A glutamate stands out on one helix of AmpR, an HTH-type transcriptional activator from Gammaproteobacteria: it carries a negative charge right beside a leucine and a phenylalanine. Here a 120-residue nanobody is designed against that surface. Every structure and every effect on binding below is a computed guess, presumably reasonable but never measured.

The target sequence, which may be a single domain, is: MRDWLPLNALRAFESSARHLNFTRAARELNVTQAAVSQQVRMLEERLNIQLFKRLPRGWISPTKGWPYCRC

The starting nanobody is: QVQLQESGGGLVQAGGSLRLSCAASGSILRILLAGWYRQAPGKQRELVAHSFIFGFTDYADSVKGRFTISRDNAKNTVYLQMNSLKPEDTAVYYCNAIIRPPGGPLGDYWGQGTQVTVSS

This is the structural model for those sequences.
């Protein structure tokens, strides 16, 4: 199936990109903050890039100017 | 609701080219991952190409250098340019995408498939 980039990791990434906060993403996805952080880290390892910069109090920012909202 | 529709398949002679299109219809916020799979008669479905955001792409070894995946985000359309086609490329080609619809979770969607036949 799609084992290389699992759907849960993609969901964690996508929600984190919209909220820019792992705790808020976790609330949206009905999982723990630790689970979101772990899924994003796993994705970063498989892609060999850093997707987010961590900030105080669970805030994050994108490391590159990639789009995460195209309304 | 989101639907994927492939087009551009057909009959082509070996050495020829085809361009497949996969249009996502419905209301879509973003396509996170798009890909093409193929299934020849009596064989399992296999990955042909993936396109992830930030320009990351990956290809099956059998098509590297001959096939190119691309997308037009303004049209919510994914393309597969197939050059130097071989009879062993004959298969039904399926579009797959991971898409966020408005008001819903990120989901996994598949098209109905388009036939590509490469004659020798």
């Amino acid at each position: 199936m799609r084992d290389w980039l699992p759907l849960n990791a993609l969901r964690a990434f996508e929600s984190s990109a919209r909220h820019l906060n792992f705790t808020r993403a976790a609330r949206e996805l009905n999982v723990t903050q630790a689970a979101v952080s772990q899924q994003v880290r796993m994705l970063e390892e498989r892609l060999n890039i850093q997707l987010f910069k961590r900030l105080p109090r669970g805030w994050i920012s994108p490391t590159k100017g990639w789009p995460y909202c195209r309304c | 609701q989101v639907q994927l529709q492939e087009s551009g398949g057909g009959l082509v002679q070996a050495g020829g080219s085809l361009r497949l299109s996969c249009a996502a219809s419905g209301s879509i916020l973003r396509i996170l991952l798009a890909g093409w799979y193929r299934q020849a008669p009596g064989k399992q479905r296999e990955l042909v190409a993936h396109s992830f955001i930030f320009g990351f792409t990956d290809y099956a070894d059998s098509v590297k250098g001959r096939f190119t995946i691309s997308r037009d985000n303004a049209k919510n359309t994914v393309y597969l340019q197939m050059n130097s086609l071989k009879p062993e490329d004959t298969a039904v080609y399926y579009c797959n995408a991971i898409i966020r619809p408005p008001g819903g979770p990120l989901g996994d969607y598949w098209g109905q498939g388009t036939q590509v036949t490469v004659s020798s």

Numbering runs sequentially along each chain and follows no antibody scheme. The glutamate is target E14, and at the start it forms salt bridges with binder R30 in CDR1 and R100 in CDR3, both close to the like charge of target R18. Binder L32, F52 and F54 cover a hydrophobic patch that includes target L10, F13, L47 and W66. This design is the first current lead, and all mutations are in the binder.

For the R100Y variant, the predicted affinity declines. The arginine pairs with target E14, while the tyrosine variant cannot be placed reliably. That salt bridge is probably worth more than any repulsion from target R18 costs.

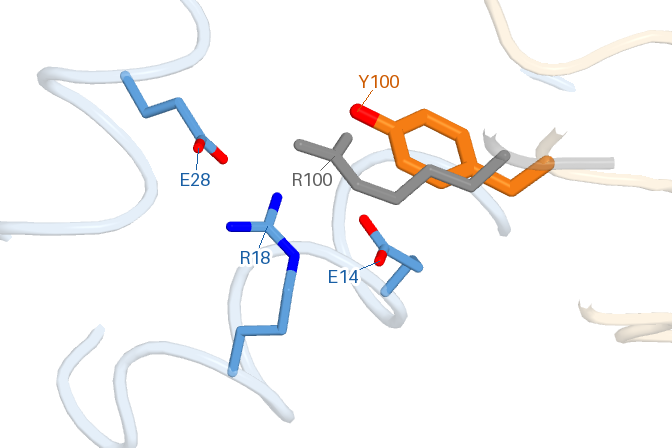
R100Y is shown near target E14 and R18, with the old side chain gray, the new one orange and target residues blue. Here and below, any dashes link polar atoms that lie close in one sampled model; the description keeps to bonds found in a majority of the models.

The modeled complex suggests that R30W tightens binding relative to the current lead. The tryptophan trades the salt bridge to target E14 for a hydrogen bond and lies against target E14, R18, W66 and Y68. Next door, the backbone of binder I31 gains a hydrogen bond to target Y68. An indole plausibly suits this spot because it offers a donor and a broad face without putting a positive charge near R18. This variant becomes the current lead.

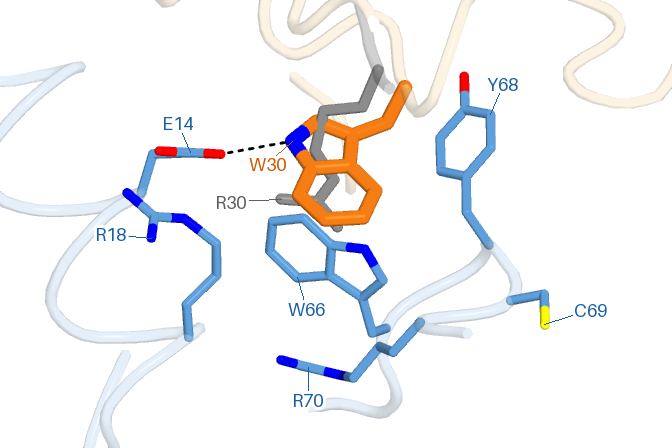
R30W is shown with target E14, R18, W66 and Y68.

Versus the current lead, F52V is predicted to bind far worse. This CDR2 phenylalanine rests on target L10, F13 and L47, and with valine no dependable binding pose emerges. The short side chain presumably cannot span the patch.

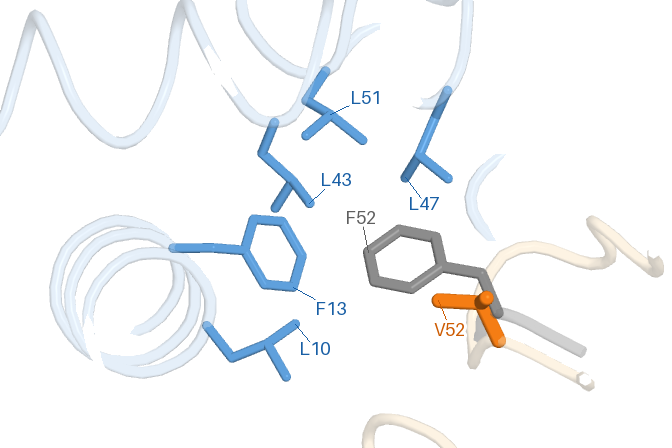
F52V is shown with target L10, F13 and L47.

The expected effect of L32K with L106W is much weaker binding. Binder L32 in CDR1 meets target L10, F13 and E14, and binder L106 in CDR3 meets target L10, R11 and E14. The variant's position on the target is uncertain. Burying a lysine or crowding in a tryptophan could each be costly, and the pair leaves the blame unassigned.

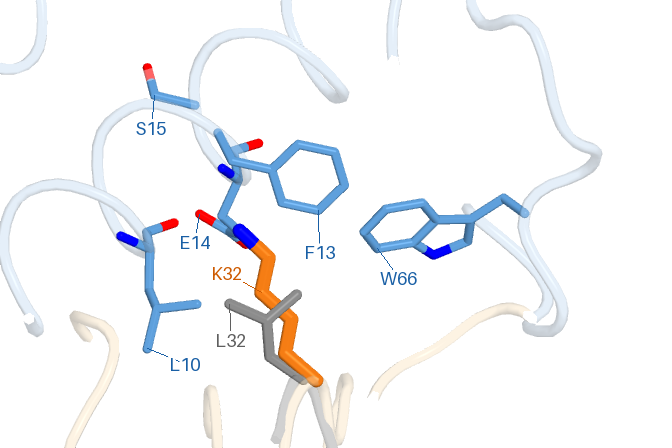
L32K, laid onto the earlier design's pose, is shown with target L10, F13 and E14.

For the F56Q variant, the computed affinity improves. This CDR2 position leaves target I49 and K64 for target W4 and L47, while binder L33 and F52 also reach W4. Glutamine is polar, but its methylenes and flat amide can still pack, and the gain may come from this shared hold on W4. The mutation is carried forward.

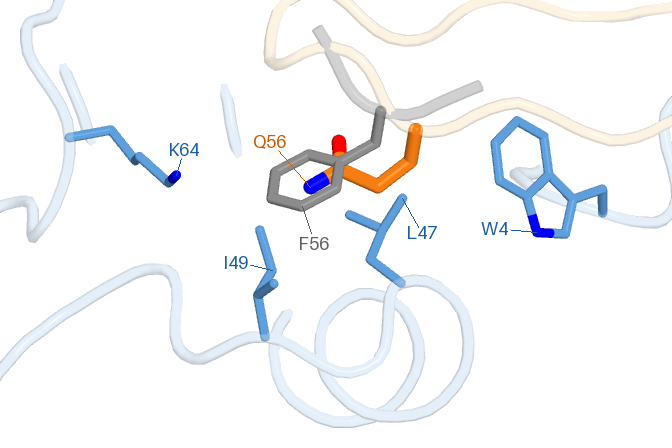
F56Q is shown with target W4, L47, I49 and K64.

The modeled complex suggests that F52I greatly loosens binding. Isoleucine keeps target W4, L5 and L47 but loses L10 and F13, and binder W30 and L32 both let go of target W66. As with valine, hydrophobic character seems insufficient without the ring's reach.

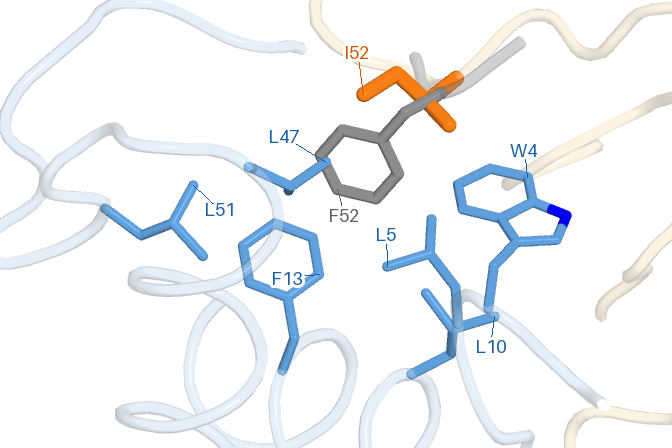
F52I is shown with target W4, L5, L10, F13 and L47.

Versus the current lead, W30R with Q56A is expected to bind worse. The restored arginine lies against target Y68 and C71 instead of recovering its salt bridge, and the alanine keeps target W4 but loses L47. Both mutations give up contacts, so either could contribute.

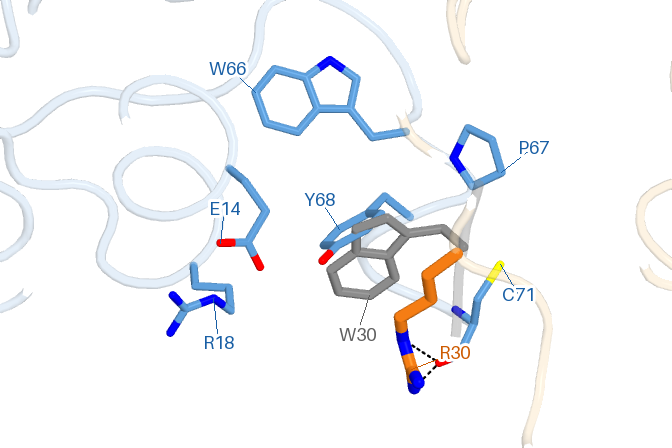
W30R is shown with target E14, R18, Y68 and C71.

With I53M, predicted binding gets neither clearly stronger nor weaker. The CDR2 isoleucine touches target W66 and Y68, and methionine retains only W66. The position appears to tolerate another hydrophobic shape, but the current lead keeps I53.

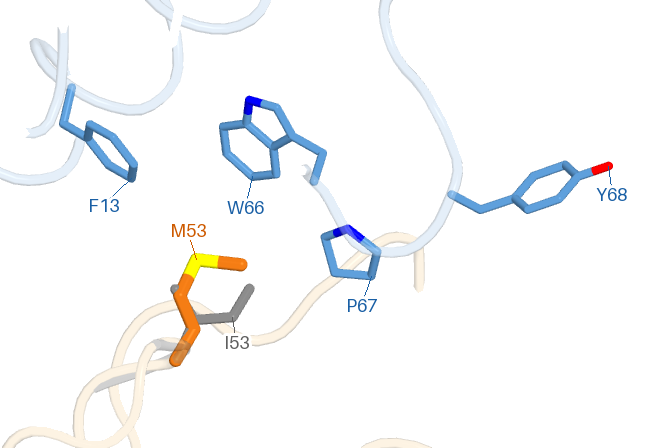
I53M is shown with target W66, P67 and Y68.

For the variant combining L29S, F52Y and I98V, the predicted affinity declines sharply. Binder position 29 loses a faint contact with target Y68, while V98 preserves the packing on target L7 and L10. The new tyrosine hydrogen-bonds to target R46 but keeps only L47 of its old partners. The pose shifts, parting binder W30 from target E14 and R18. A hydroxyl in a hydrophobic patch is a reasonable suspect, although this variant does not isolate it.

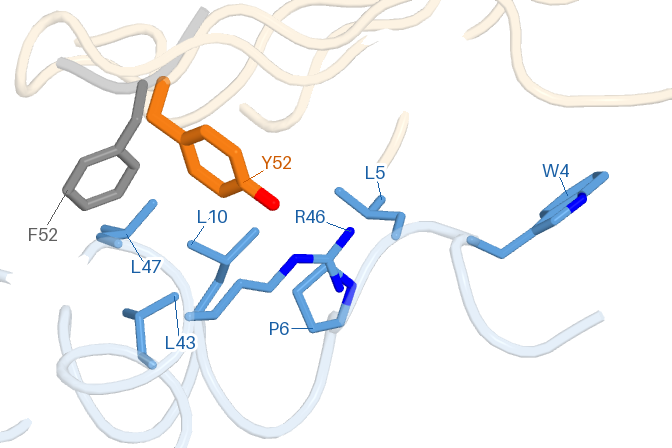
F52Y is shown with target L10, R46 and L47.

The modeled complex suggests that Q56A alone loosens binding. Alanine again touches target W4 but falls short of L47, so glutamine's value probably lies in bridging the two.

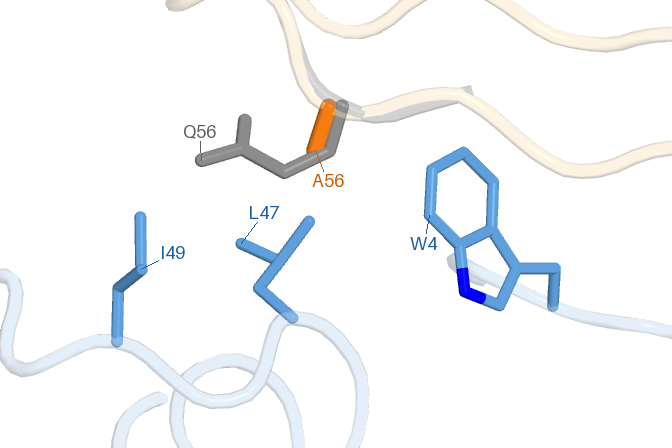
Q56A is shown with target W4, L47 and I49.

Versus the current lead, D58I with I98V is predicted to bind better. Both positions keep their partners: target W4 for I58 in CDR2, and target L7 and L10 for V98 in CDR3. Elsewhere, the backbone of binder L106 gains a hydrogen bond to target R11, though binder L33 and H50 lose W4. Isoleucine may suit a tryptophan's face better than charged aspartate does, but neither mutation can claim the credit alone. Both join the current lead.

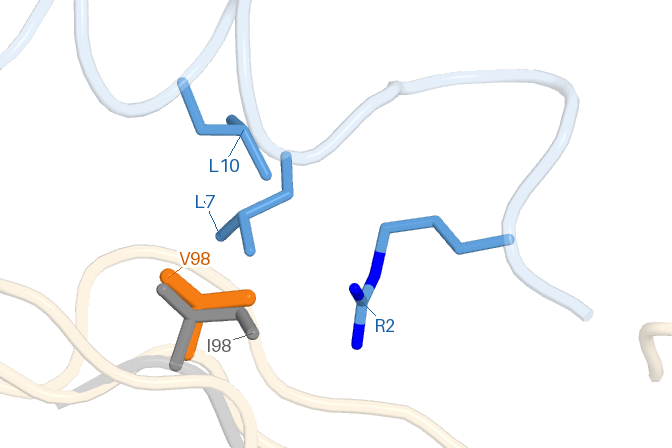
I98V is shown with target R2, L7 and L10.

The expected effect of F54L is weaker binding. The CDR2 phenylalanine nestles among target F13, L51, K64, W66 and P67, whereas leucine only grazes this pocket. Hydrogen bonds from binder I31 and R71 to target Y68 also disappear, suggesting that the ring helps hold that target loop against the nanobody.

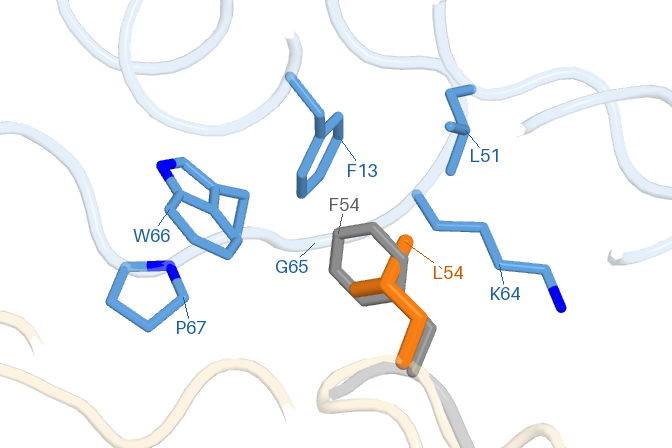
F54L is shown with target F13, L51, K64 and W66.

For the V98Y variant, the computed affinity declines. Tyrosine still meets target L7 and L10, but the nanobody shifts, and its W30 loses target W66, Y68 and the hydrogen bond to E14. Extra bulk in CDR3 may lever CDR1 out of place.

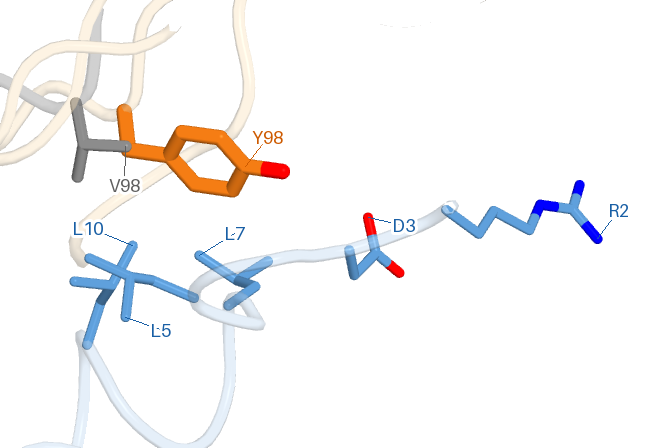
V98Y is shown with target L5, L7 and L10.

The modeled complex suggests that F54Y, G107H and D108T together tighten binding. Binder Y54 keeps all of the phenylalanine's partners. In CDR3, H107 just brushes target R11, where glycine has no lasting contact, and T108 gives up a salt bridge to target R2 and most of the contact with L7. Binder L32 regains target W66, and binder L33 and H50 regain target W4. The contacts at the mutated positions do not explain the gain, and all three mutations are carried forward.

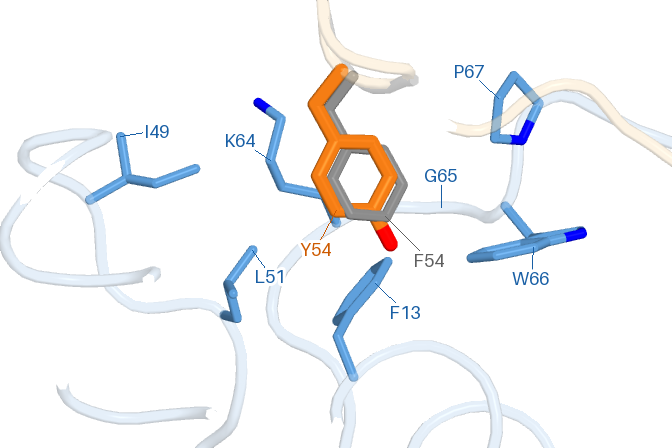
F54Y is shown with target F13, L51, K64, W66 and P67.

Versus the current lead, L32P is expected to bind far worse. Proline keeps target F13 and E14 but loses L10 and W66. The pose moves, and the backbone hydrogen bond from binder I31 to target Y68 breaks. Proline's short reach and constrained backbone could both disturb CDR1.

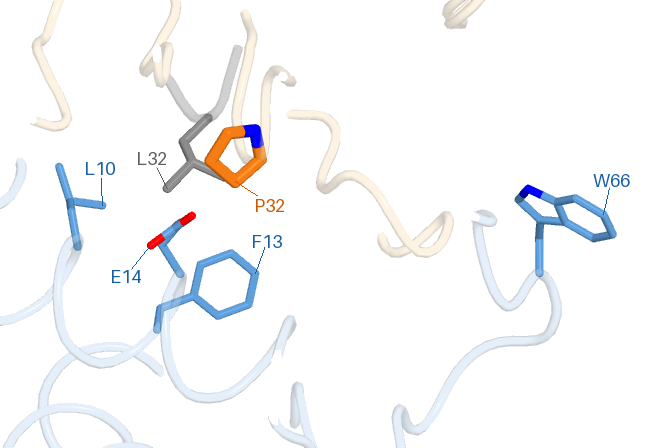
L32P is shown with target L10, F13, E14 and W66.

The predicted effect of Y54M, V98I and H107F together is much weaker binding. Methionine touches only target I49 and W66, leaving most of the tyrosine's pocket. Binder I98 adds target L7, and F107 remains at the fringe of target R11. Binder W30 also loses its hydrogen bond to target E14. Removing the ring at 54 is a plausible cause, given F54L, but the other mutations may share in it.

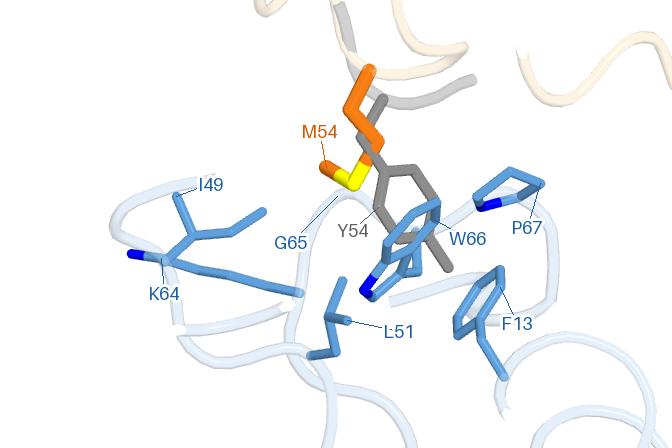
Y54M is shown with target F13, I49, L51 and W66.

For the variant pairing I31Y with Y54W, the modeled affinity declines steeply. Binder position 31 loses its backbone hydrogen bond to target Y68 and finds no stable replacement. The tryptophan keeps target F13, L51 and W66 but exchanges K64 and P67 for L47, and binder W30 again loses its hydrogen bond. Either larger side chain might unseat the nanobody.

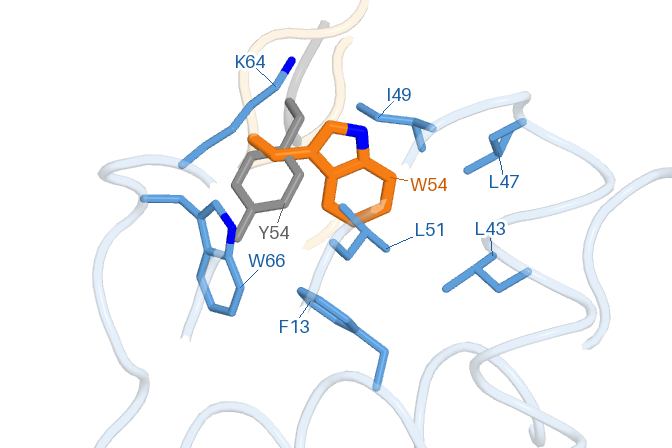
Y54W is shown with target F13, L47, L51 and W66.

The modeled complex suggests that W30Y greatly loosens binding. Tyrosine still hydrogen-bonds to target E14 and touches W66, but it misses R18 and Y68, and binder I31 loses its bond to Y68 too. An aromatic donor is apparently not enough without the breadth of the indole.

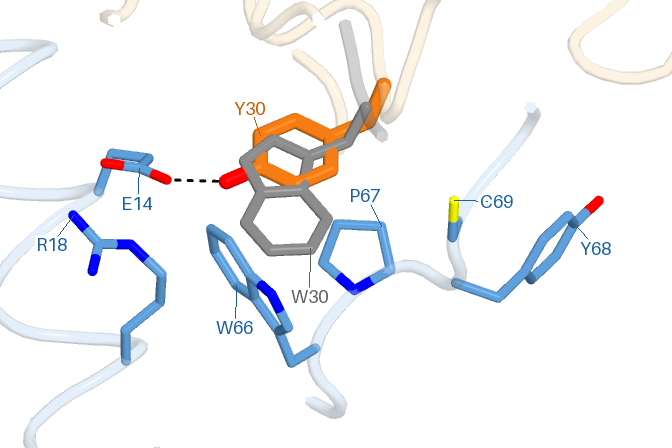
W30Y is shown with target E14, R18, W66 and Y68.

Versus the current lead, T57W is predicted to bind far worse. This CDR2 threonine only skims target W4, and tryptophan makes no consistent contact. However, neighboring binder Q56 moves from target W4 to I49. The harm may be indirect, through the loop's shape, though these contacts hardly account for its size.

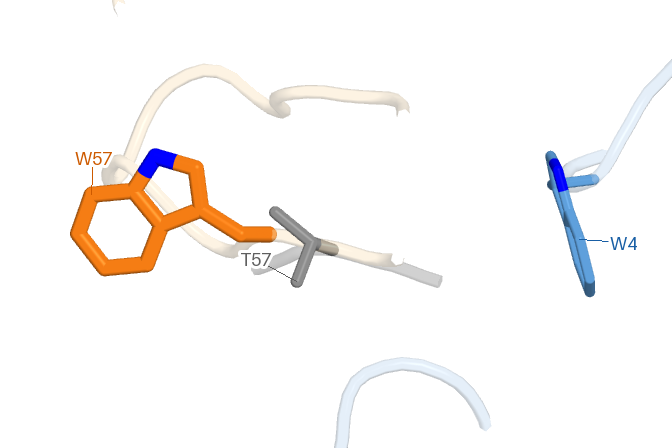
T57W is shown with target W4.

The best design overall carries R30W, F54Y, F56Q, D58I, I98V, G107H and D108T. It is predicted to bind far better than the start, and its interface is modeled with confidence.

Its sequence is: QVQLQESGGGLVQAGGSLRLSCAASGSILWILLAGWYRQAPGKQRELVAHSFIYGQTIYADSVKGRFTISRDNAKNTVYLQMNSLKPEDTAVYYCNAVIRPPGGPLHTYWGQGTQVTVSS

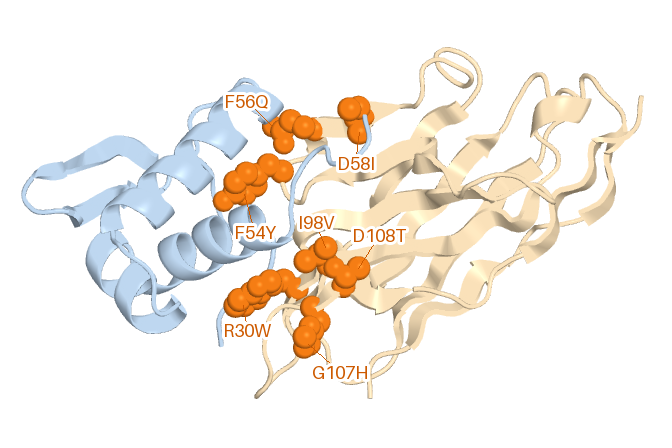
The final complex shows the target in pale blue, the binder in pale orange and the side chains that differ from the start as orange spheres.

Against this target, the predictions favor a closely fitted hydrophobic surface with polar partners for E14. Binder position 30 does best as tryptophan, which hydrogen-bonds to that glutamate while covering target R18, W66 and Y68, and binder R100 supplies the salt bridge. Binder position 52 favors phenylalanine across target W4, L5, L10, F13 and L47, with binder leucines 32 and 106 against the helix. Binder position 54 suits a single aromatic ring, phenylalanine or tyrosine, between target F13 and the loop bearing W66.

Around that core, the predictions favor a binder glutamine at 56 to bridge target W4 and L47. Isoleucine at 58 and valine at 98 are supported as a pair, and position 53 tolerates methionine. They argue against aliphatic replacements for the rings at 52 and 54, tyrosine at 30 or 100, proline at 32, and bulky aromatics at 57 or 98, even though position 57 scarcely meets the target.